Side chains at the interface of a minibinder for RcsC

Our starting design is an 88-residue minibinder that lays its second and third helices, and the loop between them, against the sensor histidine kinase RcsC from unclassified Methanosarcinaceae. All structures and binding outcomes here are computed predictions, not measurements.

Target: MCGIDLGGLIFLGKILLVEDNSMNRELVKDILETFDCDVVGVEDGFKALSLIEKNEFDLILIDINLPKMNGVELAQKIRNSGYKYGKLVALTANECTLSGQRFQDVGFDGHIQKPFQINDFRKKVEKYLS

Starting binder: PSEAEELDAEIAELVAKVMALIRDPRKEAAVLETVDFLKANPFADDDEEASEADKKLINKLLIKSRKKFIKNLEELLVELEAEAAANQ

The two are predicted to dock like this:
Amino acid sequence: MCGIDLGGLIFLGKILLVEDNSMNRELVKDILETFDCDVVGVEDGFKALSLIEKNEFDLILIDINLPKMNGVELAQKIRNSGYKYGKLVALTANECTLSGQRFQDVGFDGHIQKPFQINDFRKKVEKYLS
Amino acid sequence: PSEAEELDAEIAELVAKVMALIRDPRKEAAVLETVDFLKANPFADDDEEASEADKKLINKLLIKSRKKFIKNLEELLVELEAEAAANQ
């Protein structure tokens, strides 16, 4: 693997994590950072939308069960904003989106079911970052 | 018992105390979600791609995560106990 020197740090990718559960957000962030990712965590979709105005992320991980603006609504707003960088991936407790729609039909490039096994999570994230 | 098992027992005790006081369904769901995450087997039974180094790294991360969760639960419990006292 060719290292990219960004001020002496090597990262596999820059990830936006949108998760309202502060304990789970901290845990998932720690996991991703252990796998050499640069992670920005936010608790809601409004903060996520603010960040994508000024930032490009290789992967955006969106918990479907967000208060106020749920993750499906957030994904649609991101796509409608013209944001085109990287991948949008849903974190969900079930295999389907609301009302049986496919994740791809609502703006996601994929999904990861919760709870997830750590090594499986790592492999899926690496695949989306490749 | 392993360190993970000892920490899980402490987590179970704290969760029981928190659940007795918690009234916000979203906070309740958040605590249970993190419990489920930490209890999940980090590796599939047939995951032959995981090296012993990877297993060590992930297991060490999960010990650290359990300790952080205990601290977060302790802080939440103090907050909930104060709320309960204020409402009496």

Binder F37, I58, L61 and L62 cover a hydrophobic patch formed by target L27, I31, F116 and I118. Around it, binder R26, E33, E49, D54 and K68 form salt bridges. Each mutant is compared with the baseline, the best design so far.

Problem: Does N41F strengthen the binder's hold on the target?

Solution: No, predicted binding gets weaker. This loop residue trades a backbone hydrogen bond to target Q117 for packing against L27, I31 and F116. The binder shifts and its E33 loses the salt bridge to target K114, suggesting that the ring fits only at its neighbours' expense.

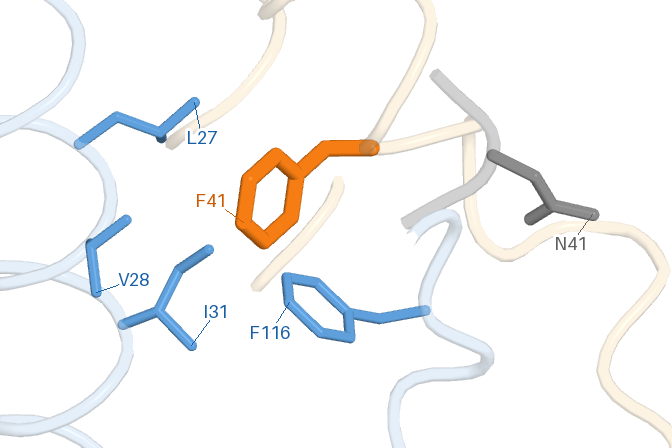
N41F (old side chain gray, new orange) near target L27, I31 and F116 (blue), with the old binder laid onto the new pose. Only one of the repeated predictions is pictured each time, with dashes for its possible hydrogen bonds; the text goes by what most predictions agree on, which may be fewer bonds.

Problem: How would I63T/N72Y change the interaction?

Solution: It would strengthen predicted binding, so this becomes the baseline. In helix 3, Y72 keeps the contact with target M23 and drops a hydrogen bond to E26. A ring may suit methionine better, but we cannot separate its effect from I63T, although position 63 makes no lasting target contact.

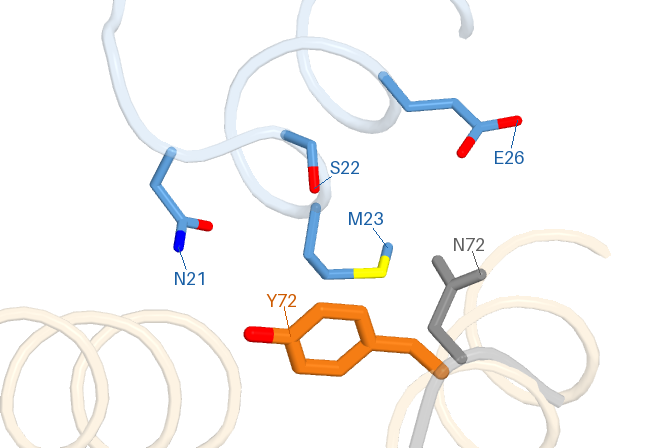
N72Y beside target N21, M23 and E26.

Problem: Is binding lower or higher after A40I/L61M?

Solution: Lower, by prediction. In helix 2, I40 touches more of the target's P115 to Q117 loop but loses the backbone hydrogen bond to Q117. Binder M61 leaves target I118 for T34. Either loss might outweigh the added packing.

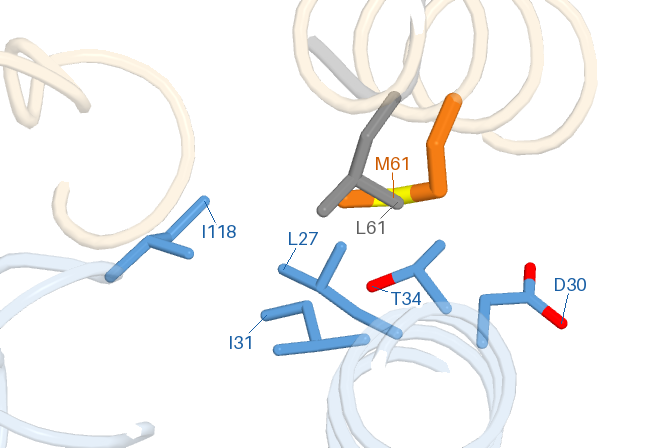
L61M among target D30, I31, T34 and I118.

Problem: If I58V/L61V were made, would binding suffer?

Solution: No, it is expected to hold steady, and the baseline stays. Binder V58 still reaches target I118, while V61 keeps target I31 and exchanges D30 and I118 for T34. Smaller aliphatic side chains apparently suffice here.

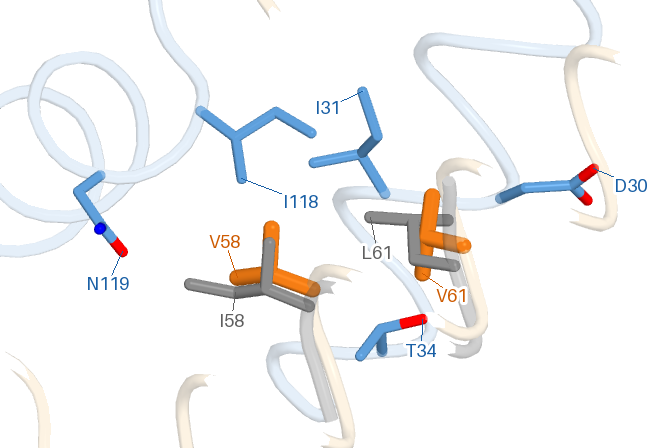
I58V and L61V facing target I31, T34 and I118.

Problem: Does R26Q/N41M tighten the hold?

Solution: No, predicted binding stays roughly where it was. Binder Q26 gives up target D20, N65 and P67. M41 replaces hydrogen bonds to the target backbone with packing across the hydrophobic patch. The effects may cancel, or both may be small.

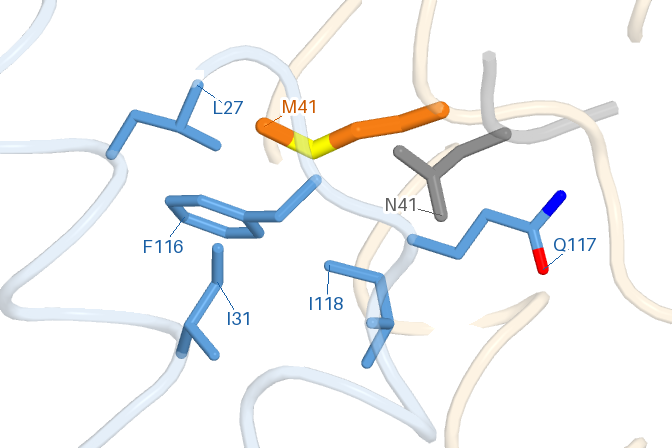
N41M against target L27, I31, F116 and I118.

Problem: What would E33D/Y72I do to the interaction?

Solution: It would weaken it, the prediction says. The shorter D33 loses the salt bridge to target K114 and the hydrogen bond to N24. Binder I72 still meets target M23, though without a ring. Either mutation could be responsible.

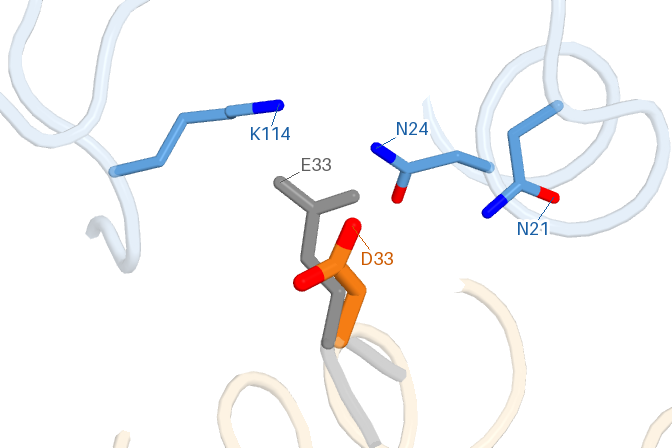
E33D near target N21, N24 and K114.

Problem: Does binding rise or fall after A30Y/I58Y?

Solution: It is predicted to fall. Binder Y30 adds a hydrogen bond to target S22, and Y58 bonds to target T34 and R122. Yet the binder moves, and its R26 loses target D20, N65 and P67. The added bulk probably disturbs the fit.

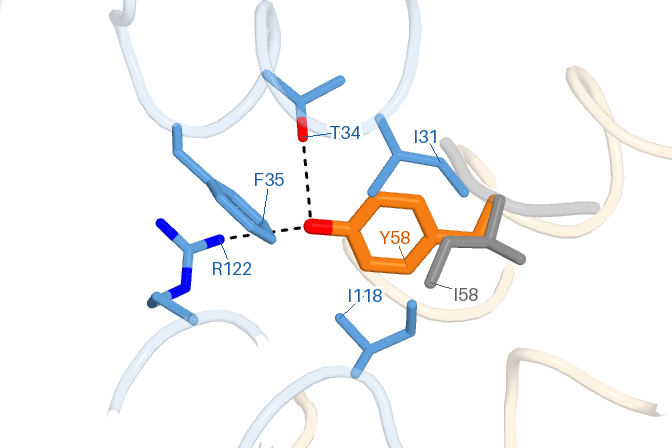
I58Y near target T34, I118 and R122, with the old binder laid onto the new pose.

Problem: Would binding suffer with L62A/S65I?

Solution: No, predicted binding improves, and both mutations join the baseline. A62 lets go of target I118, but I65 rests against target L27 and I31, where serine only grazed M23 and L27. Covering the hydrophobic patch from this turn of helix 3 plausibly repays the loss.

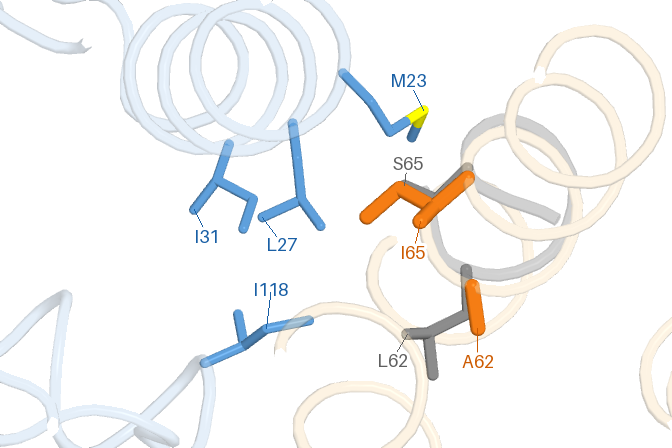
L62A and S65I with target L27, I31 and I118.

Problem: Does E33W/K68V strengthen binding?

Solution: No, computed binding weakens. W33 lies against target N24, L27 and K114 but has no charge to pair with the lysine, and binder V68 loses the salt bridge to target D30. Packing seems a poor substitute for these charge pairs.

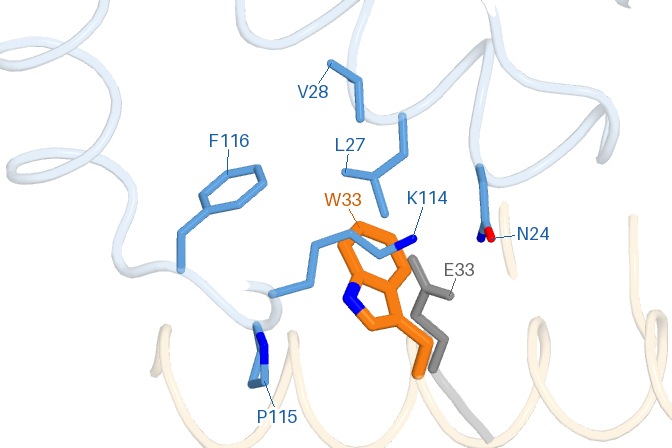
E33W beside target N24, L27 and K114.

Problem: How would F37I/N41Q affect the interaction?

Solution: It likely wouldn't change predicted binding. Binder I37 keeps target L27 and F116, exchanging I31 and I118 for P115. Glutamine preserves the amide at position 41, along with its hydrogen bonds to the backbone of target F116 and I118.

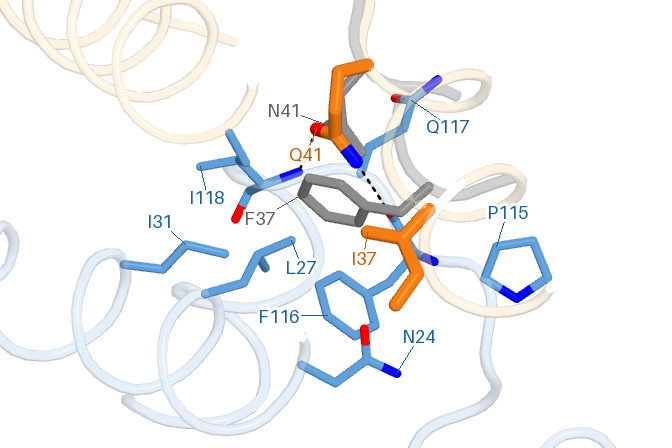
F37I and N41Q with target L27, P115, F116 and I118.

Problem: Is binding lower or higher after P25E/D36E?

Solution: Neither; the prediction is essentially the same. Position 25 has no stable target contact either way, and binder E36 only brushes target P115, where aspartate sat closer. Both helix 2 positions look peripheral.

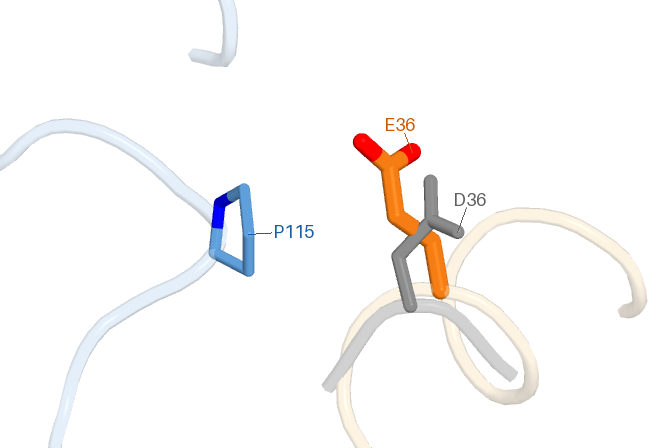
D36E next to target P115.

Problem: If F43S were made, would binding suffer?

Solution: No, modelled binding would improve, and S43 enters the baseline. Neither side chain at this loop position holds a target contact, so direct contacts do not explain the gain. Elsewhere, binder E49 pairs with target K123 and binder L57 meets target F35, perhaps because the loop settles differently.

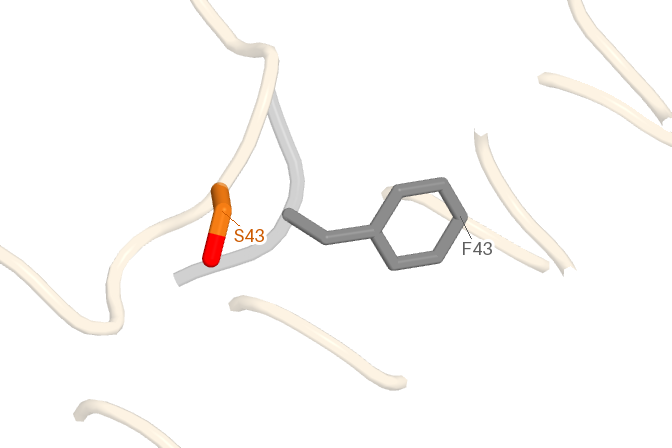
F43S, with no target residue close enough to draw.

Problem: Does T34I/A40L give a firmer hold?

Solution: No, predicted binding is about level. Binder I34 swaps a hydrogen bond to target N24 for packing against M23, N24 and L27, and binder L40 settles on target P115 to Q117. More nonpolar contact from helix 2 brings no evident benefit.

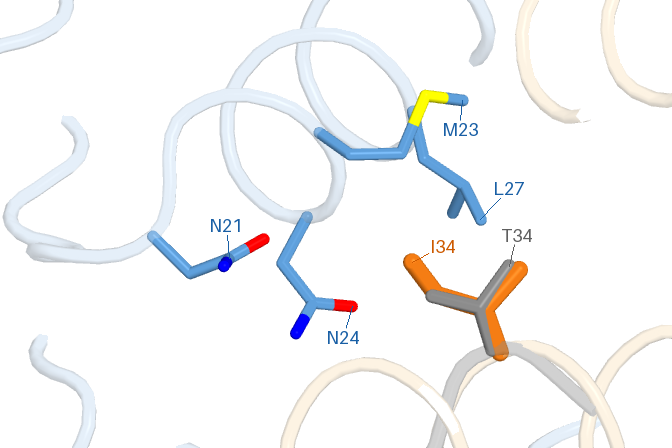
Binder T34I near target M23, N24 and L27.

Problem: How would F37M/I58W change the interaction?

Solution: It would greatly weaken predicted binding. Binder M37 loses target I31 and I118 while gaining P115, and both W58 and its neighbour L57 lose target F35. Tryptophan may be too large for this site, though the pair does not isolate it.

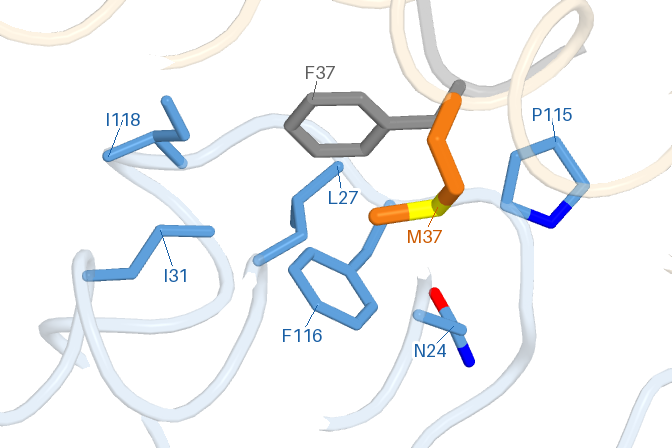
F37M among target L27, I31, F116 and I118.

Problem: Is binding lower or higher after F37I alone?

Solution: Neither, by prediction. Binder I37 touches target L27, P115 and F116, just as methionine did. The ring therefore seems dispensable, which turns suspicion for the previous result toward I58W without proving it.

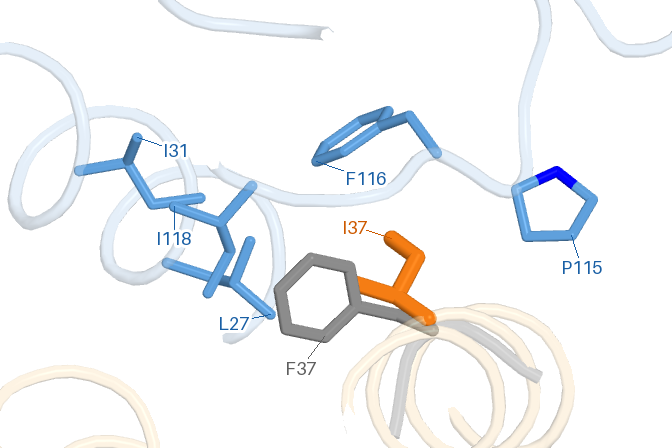
F37I against target L27, P115 and F116.

Problem: Would N41Y/K68G hurt binding?

Solution: Yes, predicted binding would suffer badly. Y41 contacts target I31, F116 and I118 but forfeits the hydrogen bonds to the backbone, while glycine removes the salt bridges to target E26 and D30. Both may contribute, and the ring at 41 recalls N41F.

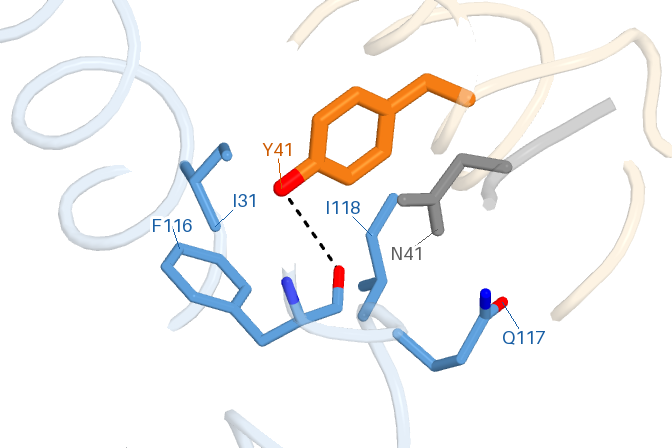
N41Y beside target I31, F116 and I118.

Problem: Does A30K/K68R strengthen the hold?

Solution: No, computed binding hardly moves. Binder K30 gains salt bridges to target E19, D20 and D63 but approaches the positive K114. Binder R68 keeps the bridge to target D30 and only packs against E26. Repulsion and the cost of stripping water from charges may offset the new pairs.

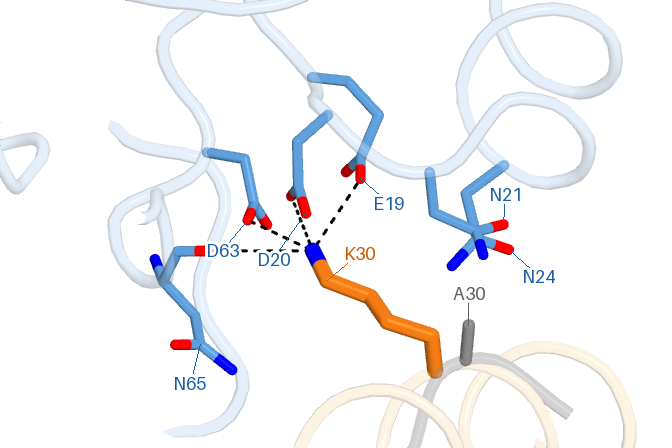
A30K near target E19, D20 and D63.

Problem: What would E49K/F69W do to the interaction?

Solution: It is predicted to weaken it. Reversing the charge at loop position 49 breaks the salt bridge to target K123, while binder W69 touches target M23 as phenylalanine did. The broken pair is a plausible cause, though the larger ring may also matter.

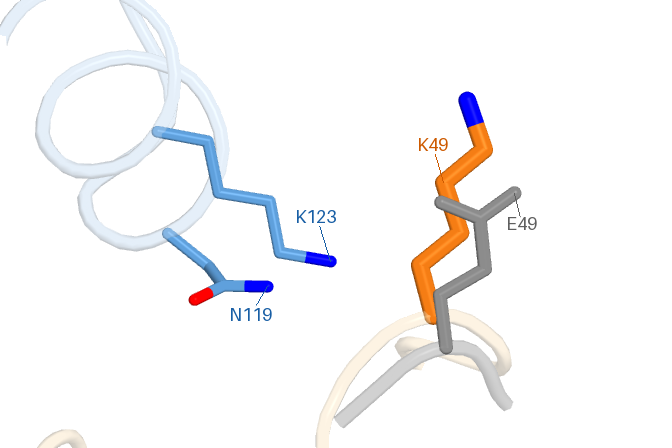
E49K near target N119 and K123.

The best design carries F43S/L62A/I63T/S65I/N72Y. It is predicted to bind far better than the start, with a confidently modelled interface.

Final binder: PSEAEELDAEIAELVAKVMALIRDPRKEAAVLETVDFLKANPSADDDEEASEADKKLINKLATKIRKKFIKYLEELLVELEAEAAANQ

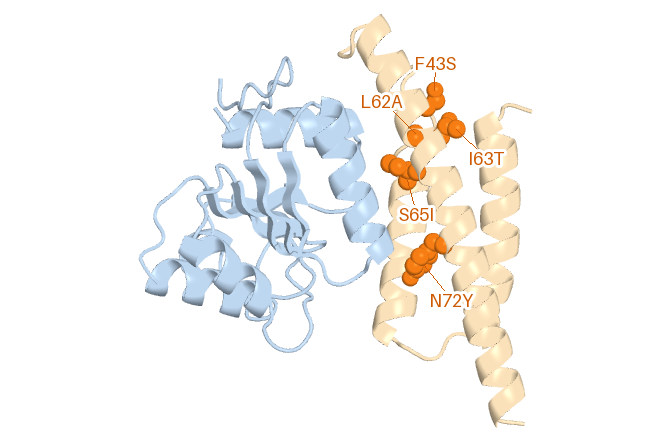
The final complex, with the target pale blue, the binder pale orange and side chains that differ from the start as orange spheres.

What does this target want? The predictions favor moderately sized hydrophobic side chains at binder positions 37, 58, 61 and 65, covering target L27, I31, F116 and I118. Isoleucine serves at 37, and valine at 58 and 61. They also favor serine over phenylalanine at 43, and the pairs that put isoleucine at 65 and tyrosine at 72, the latter over target M23. At binder position 41, an amide bonds to the target backbone, though methionine is tolerated alongside R26Q.

Around the rim, the predictions favor keeping binder E33 opposite target K114, binder E49 opposite target K123, and a positive residue at 68 opposite target D30. They disfavor aromatic rings at 41 and 58, and give no reward for extra contacts as such. Most of this evidence comes from paired mutations, so each position's own share remains an inference.